Side-chain edits at a nanobody interface with a UPF0235 protein

The target was the UPF0235 protein CUJ86_05540 from Methanofollis, with the sequence: MTVFTDAISGSDDHAVIALDVSAGAKKERFPAGYNEWRKAIVCHVSAPAVGGKANRAIIACVADALGVRTSAVSILSGATSTQKRVEVRGISRDSVAQILKNLLS

The binder began as a 119-residue nanobody: EVQLVESGGGLVKPGGSLRLSCAASGFKIIYATMAWFRQAPGKEREFVSKIGFLAPTEYADSVKGRFTISRDNAKNSLYLQMNSLRAEDTAVYYCARRKYSEYGLDYIWGQGTLVTVSS

Predicted structure:
Amino acid sequence: MTVFTDAISGSDDHAVIALDVSAGAKKERFPAGYNEWRKAIVCHVSAPAVGGKANRAIIACVADALGVRTSAVSILSGATSTQKRVEVRGISRDSVAQILKNLLS
Amino acid sequence: EVQLVESGGGLVKPGGSLRLSCAASGFKIIYATMAWFRQAPGKEREFVSKIGFLAPTEYADSVKGRFTISRDNAKNSLYLQMNSLRAEDTAVYYCARRKYSEYGLDYIWGQGTLVTVSS
Repeated sequence: MTVFTDAISGSDDHAVIALDVSAGAKKERFPAGYNEWRKAIVCHVSAPAVGGKANRAIIACVADALGVRTSAVSILSGATSTQKRVEVRGISRDSVAQILKNLLS
Repeated sequence: EVQLVESGGGLVKPGGSLRLSCAASGFKIIYATMAWFRQAPGKEREFVSKIGFLAPTEYADSVKGRFTISRDNAKNSLYLQMNSLRAEDTAVYYCARRKYSEYGLDYIWGQGTLVTVSS
């Protein structure tokens, strides 16, 4: 519900999503749940959470889930960590929150 | 409560046109990936078209160039304009909203509207 919105920051022209990346999944998926302790939305990847392969998969999954182009999504921080921050340009923080609410509800 | 109510189905001759509508309630359609699926008798439900927030619309190969998905955010409604209809387009057409569950990709479905293409 609204608890997951603690993972989302940004402004009227971009959003930043805190991710908790779970490696070794059968399929890549976002959103895949919410980690209340880390205030981060869970994302599943099949590759190890570090490295370019996982980061490209995350970008693709996030773009698809939000209905935006992959060029609008980038890894802002945590490229070598399971705890990542993803930037989504051209869309407001509040719109991202609404889209994720629909996906999770 | 999320509800999707399709309308506009009917009997049409080959080469004809129909416009399907889906009235959505309980959420704002602009913030959802919306889709049309169809199911012919004895077959699996198949993807027809989808529309997201800013991404380009997508279509199944079998309907490209003949069908157009659109939405009216003010009326909270999704549409499917179906032109050059063929007998193989006969199916129940479903409006759907994408969601995710613990089992992966899922949908909230409408009850469907029947399209019959026959002489």

The target site comprised helical residues, including Asp64 and a face running from Ser95 to Leu103, and loop residues, including Arg29 to Pro31 and Gly67 to Arg69. Numbering is sequential along each chain and follows no antibody scheme. All structures, and the effect of every edit, were computed rather than measured.

The first mutant changed alanine 55 and proline 56, both in CDR2, to leucine. Ala55 had lain against target Gly67 and Val68, sharing a backbone hydrogen bond with Gly67, while Pro56 grazed target Arg69. The modelled complex seemed about as tightly bound as the starting one, which remained the current lead. Leu55 made no lasting contact, but Leu56 rested on target Val68 and Arg69, perhaps compensating.

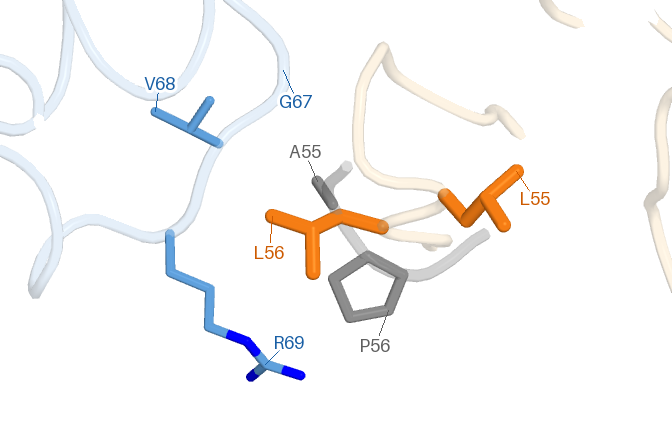
Leucines 55 and 56 near target Gly67 to Arg69, with old side chains gray, new ones orange and target residues blue. These views use one predicted model apiece and draw its polar contacts as dashes; some don't hold up in repeat predictions, and the text doesn't count them.

Alanine 55 to serine was next paired with lysine 99 to arginine, at a CDR3 position that only brushed target Asn102, Leu103 and Ser105. Predicted binding was inferior to the current lead's. The mutant could not be placed reliably, and neither edit could be singled out.

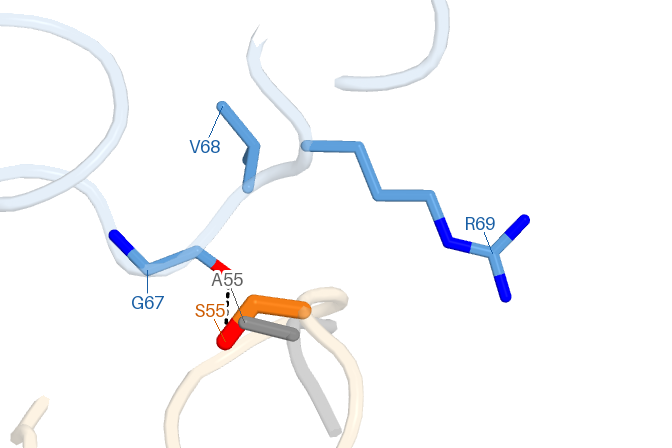
Alanine 55 to serine, near target Gly67 to Arg69.

Tyrosine 100 to phenylalanine removed the hydroxyl from a CDR3 ring that lay against target Arg29, Pro31 and Leu103. Computed engagement persisted essentially unchanged, and the edit was dropped. Phe100 kept the backbone bond to target Leu103 and met Arg29, Pro31, Ala32 and Leu104, while binder Ser101 lost its bond to Arg29. Gains and losses may have cancelled.

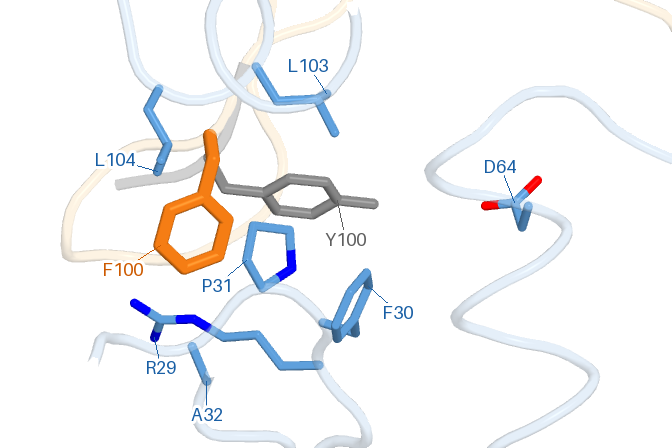
Tyrosine 100 to phenylalanine, among target residues including Arg29, Pro31 and Leu103.

Glycine 52 to alanine added a methyl group where CDR2 scarcely reached target Gly67. This mutant was predicted to bind far more strongly and became the current lead. Ala52 sat against Gly67, suggesting that the methyl filled a small gap; alanine may also have steadied the loop, being less flexible than glycine.

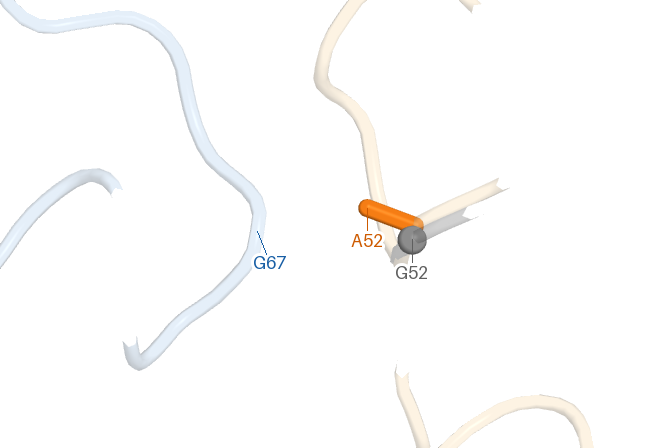
Glycine 52 to alanine, beside target Gly67.

On this background, alanine 55 to leucine was tested alone, enlarging the side chain against target Gly67 and Val68. Given this edit, the nanobody was expected to bind far worse. No dependable pose emerged. Leucine was probably too bulky, its earlier tolerance perhaps depending on Leu56 or the flexible Gly52.

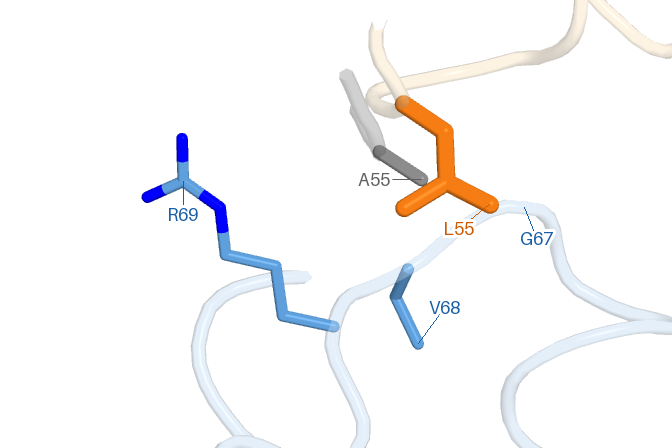
Alanine 55 to leucine, near target Gly67 to Arg69.

Tyrosine 31 to leucine was then combined with alanine 55 to glycine. Tyr31, in CDR1, had covered target Ser95, Gln98 and Ile99, its backbone bonded to Asn102. In prediction, the pair greatly underperformed the current lead. No trustworthy pose was available to show which edit was responsible.

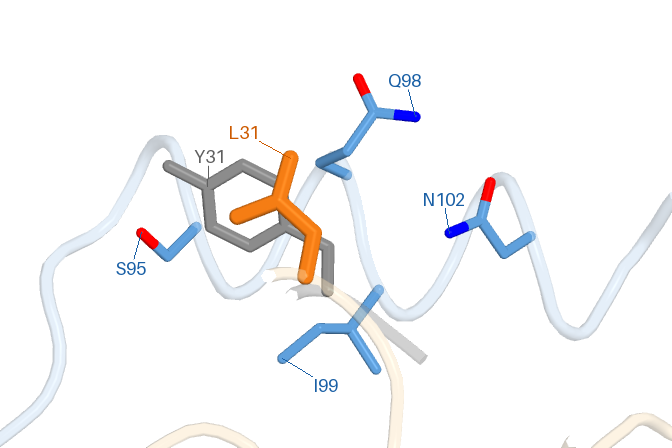
Tyrosine 31 to leucine, near target Ser95, Gln98, Ile99 and Asn102.

Lysine 99 to histidine replaced the flexible, charged side chain skirting target Asn102, Leu103 and Ser105 with a mostly neutral ring. The modelled complex seemed more loosely bound. His99 made the same faint contacts, but binder Arg98 no longer leaned on target Leu103, suggesting an indirect effect on the loop.

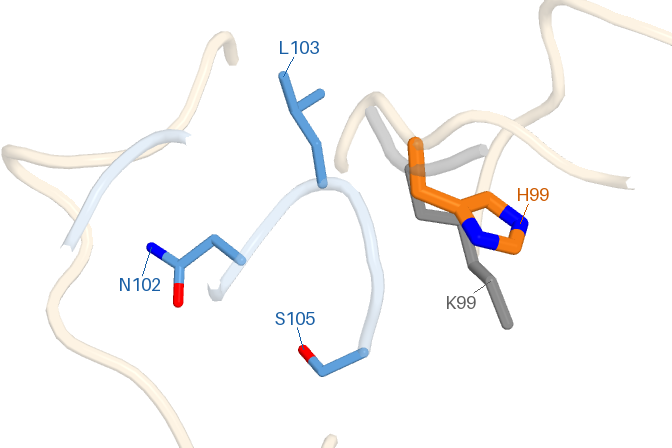
Lysine 99 to histidine, near target Asn102, Leu103 and Ser105.

Proline 56 to tryptophan altered a residue that, in the current lead, rested on target Arg69. Predicted binding was inferior. Trp56 still met Arg69, but binder Leu54 and Ala55 lost their backbone bonds to target Gly67, and Ala55 left target Val68. The large ring probably displaced the loop.

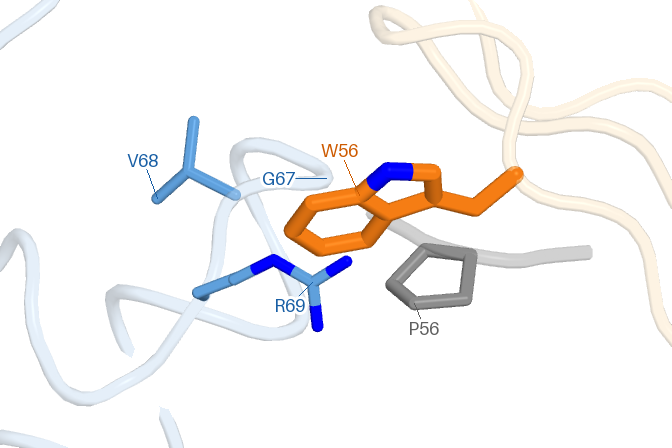
Proline 56 to tryptophan, near target Gly67 to Arg69.

Alanine 55 to glycine, now alone, removed the methyl facing target Gly67 and Val68. Computed engagement waned sharply. Gly55 held no stable contact, binder Pro56 left target Arg69, and binder Tyr100 left target Phe30. Alanine apparently offered a close fit and backbone restraint that glycine lacked.

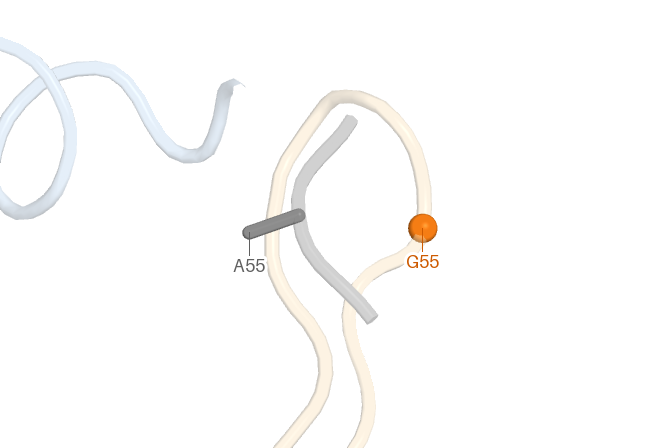
Alanine 55 to glycine, with the old binder superimposed on the new pose.

Serine 101 to tryptophan enlarged a CDR3 residue whose backbone bonded to target Arg29. The mutant was predicted to bind less strongly. Trp101 merely grazed Arg29, binder Arg97 lost its bond to target Ser105, and binder Arg98 left target Leu103, as though the bulk had shifted CDR3.

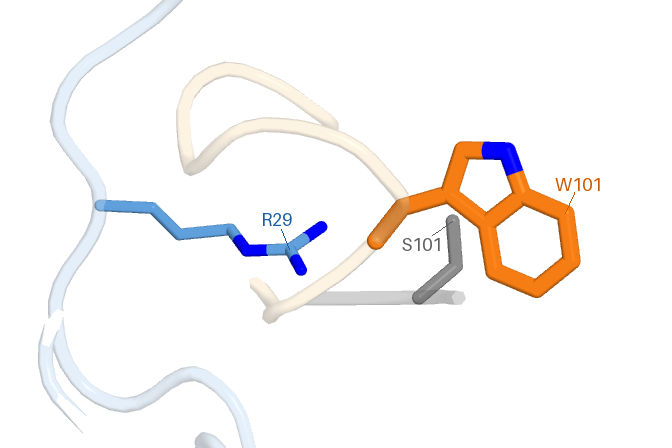
Serine 101 to tryptophan, beside target Arg29.

Tyrosine 31 to isoleucine replaced the ring over target Ser95, Gln98 and Ile99. With this edit, the nanobody was expected to bind far worse. Its placement was uncertain, so contacts offered no explanation, although branching close to the backbone may have suited this position poorly.

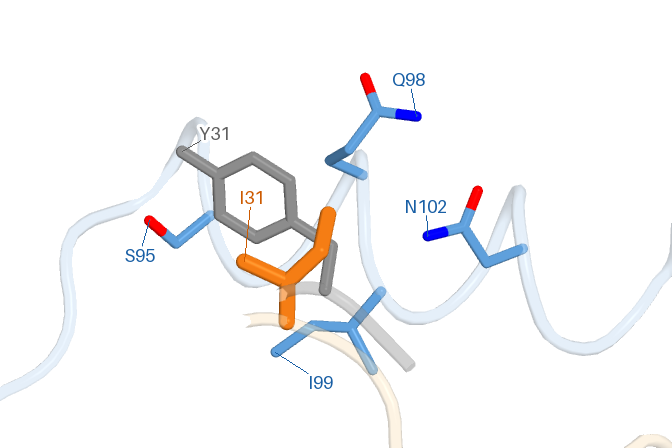
Tyrosine 31 to isoleucine, near target Ser95, Gln98, Ile99 and Asn102.

Tyrosine 100 to leucine accompanied serine 101 to glutamate. In the current lead, the tyrosine touched target Phe30, Pro31 and Leu103, and the serine bonded to target Arg29. The pair underperformed in prediction. Both positions kept their backbone bonds, but Leu100 lay only against target Arg29 and Pro31, and binder Arg98 left Leu103. Losing the aromatic surface may have mattered, though neither edit was isolated.

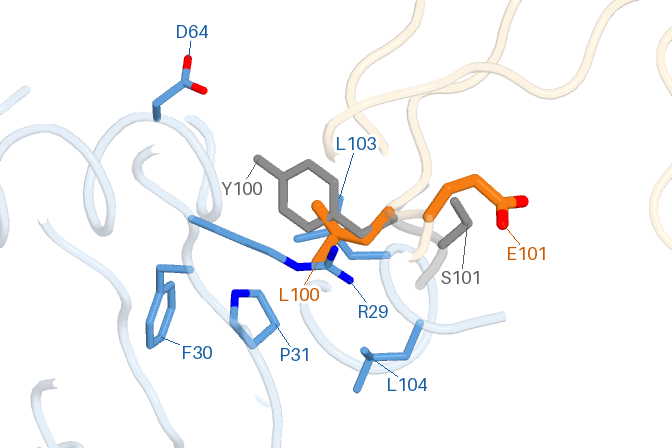
Tyrosine 100 to leucine and serine 101 to glutamate, near target Arg29 to Pro31 and Leu103.

Tyrosine 31 to asparagine put a short polar group where the ring had met target Ser95, Gln98 and Ile99. The modelled complex seemed far more loosely bound. Asn31 retained Gln98 and the backbone bond to target Asn102 but lost Ser95 and Ile99, probably for want of nonpolar surface.

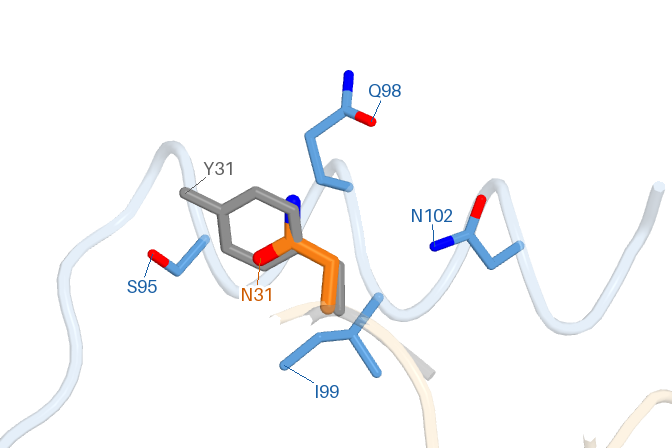
Tyrosine 31 to asparagine, near target Ser95, Gln98, Ile99 and Asn102.

Tyrosine 31 to leucine returned at that helical patch, now with tyrosine 103 to glycine, which removed a CDR3 ring that grazed target Arg29. Predicted binding was superior, and both edits entered the current lead. Leu31 reproduced the tyrosine's contacts, Gly103 brushed target Lys27 and Arg29, and binder Leu54 left target Val68. The gain could not be assigned to either edit, but leucine appeared compatible with the helix, and Gly55 could account for the earlier Leu31 mutant's decline.

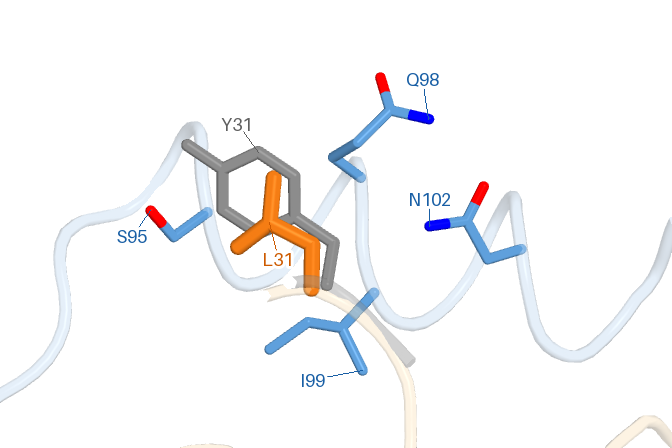
Tyrosine 31 to leucine, beside target Ser95, Gln98, Ile99 and Asn102.

Arginine 97 to tyrosine and lysine 99 to phenylalanine exchanged two CDR3 charges for rings. Arg97 had bonded to the backbone of target Asn102 and Ser105, which Lys99 only skimmed. The pair fell far below the current lead in prediction and gave no reliable pose. Losing arginine's hydrogen bonds was a plausible cause, though Phe99 may have contributed.

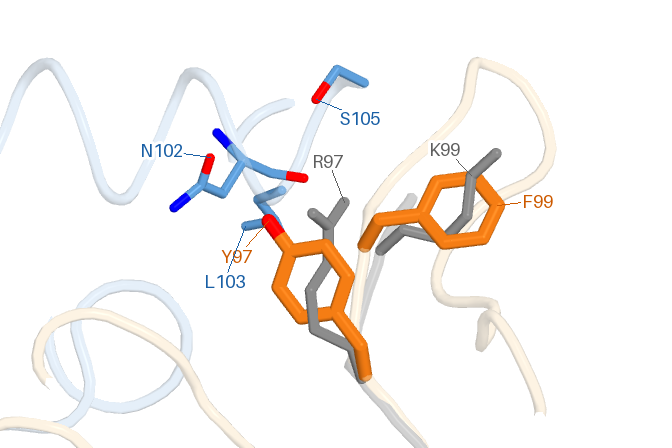
Arginine 97 to tyrosine and lysine 99 to phenylalanine, superimposed on the earlier pose near target Asn102, Leu103 and Ser105.

Leucine 54 to aspartate introduced a charge at a CDR2 residue whose backbone bonded to target Gly67. Computed engagement intensified, and the edit was kept. Asp54 made the same bond, so its contacts did not explain the gain; a polar group may have suited a position no longer resting on target Val68.

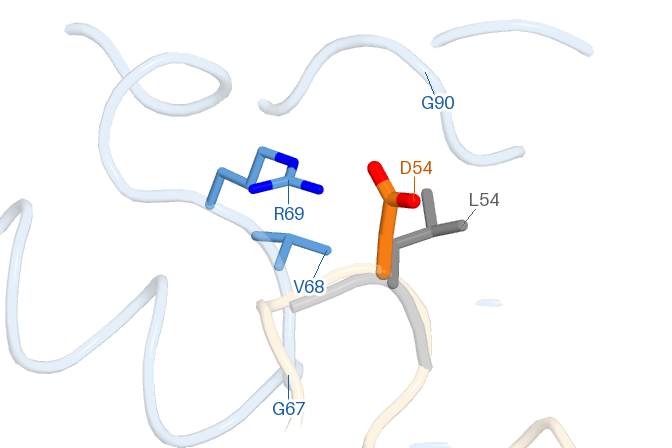
Leucine 54 to aspartate, near target Gly67 to Arg69 and Gly90.

The best design thus carried Leu31, Ala52, Asp54 and Gly103. It had a confidently modelled interface and was predicted to bind far better than the starting nanobody. Its sequence was: EVQLVESGGGLVKPGGSLRLSCAASGFKIILATMAWFRQAPGKEREFVSKIAFDAPTEYADSVKGRFTISRDNAKNSLYLQMNSLRAEDTAVYYCARRKYSEGGLDYIWGQGTLVTVSS

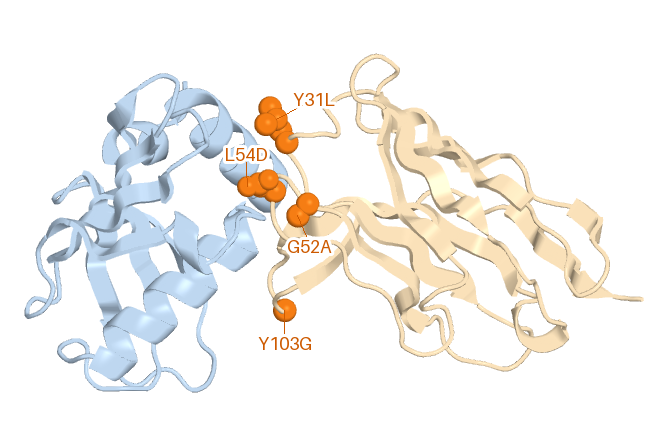
The final complex, with the target pale blue, the binder pale orange and the changed side chains as orange spheres.

Overall, the predictions favored a CDR2 whose backbone at positions 53 to 55 bonded to target Gly67, with alanine at 52 and 55, proline at 56 and aspartate over leucine at 54. They favored leucine or tyrosine at binder position 31, against the helix bearing target Ile99, and an aromatic ring at 100, beside target Pro31. Binder Arg97 bonded to the target's C-terminal backbone, while three unedited binder residues also carried the interface: Phe53 against target Ile91 and Ile99, and Lys50 and Arg98 in salt bridges with target Asp64. The predictions disfavored glycine or a lone leucine edit at 55, isoleucine or asparagine at 31, tryptophan at 56 or 101, histidine at 99, and paired aromatic replacements at 97 and 99.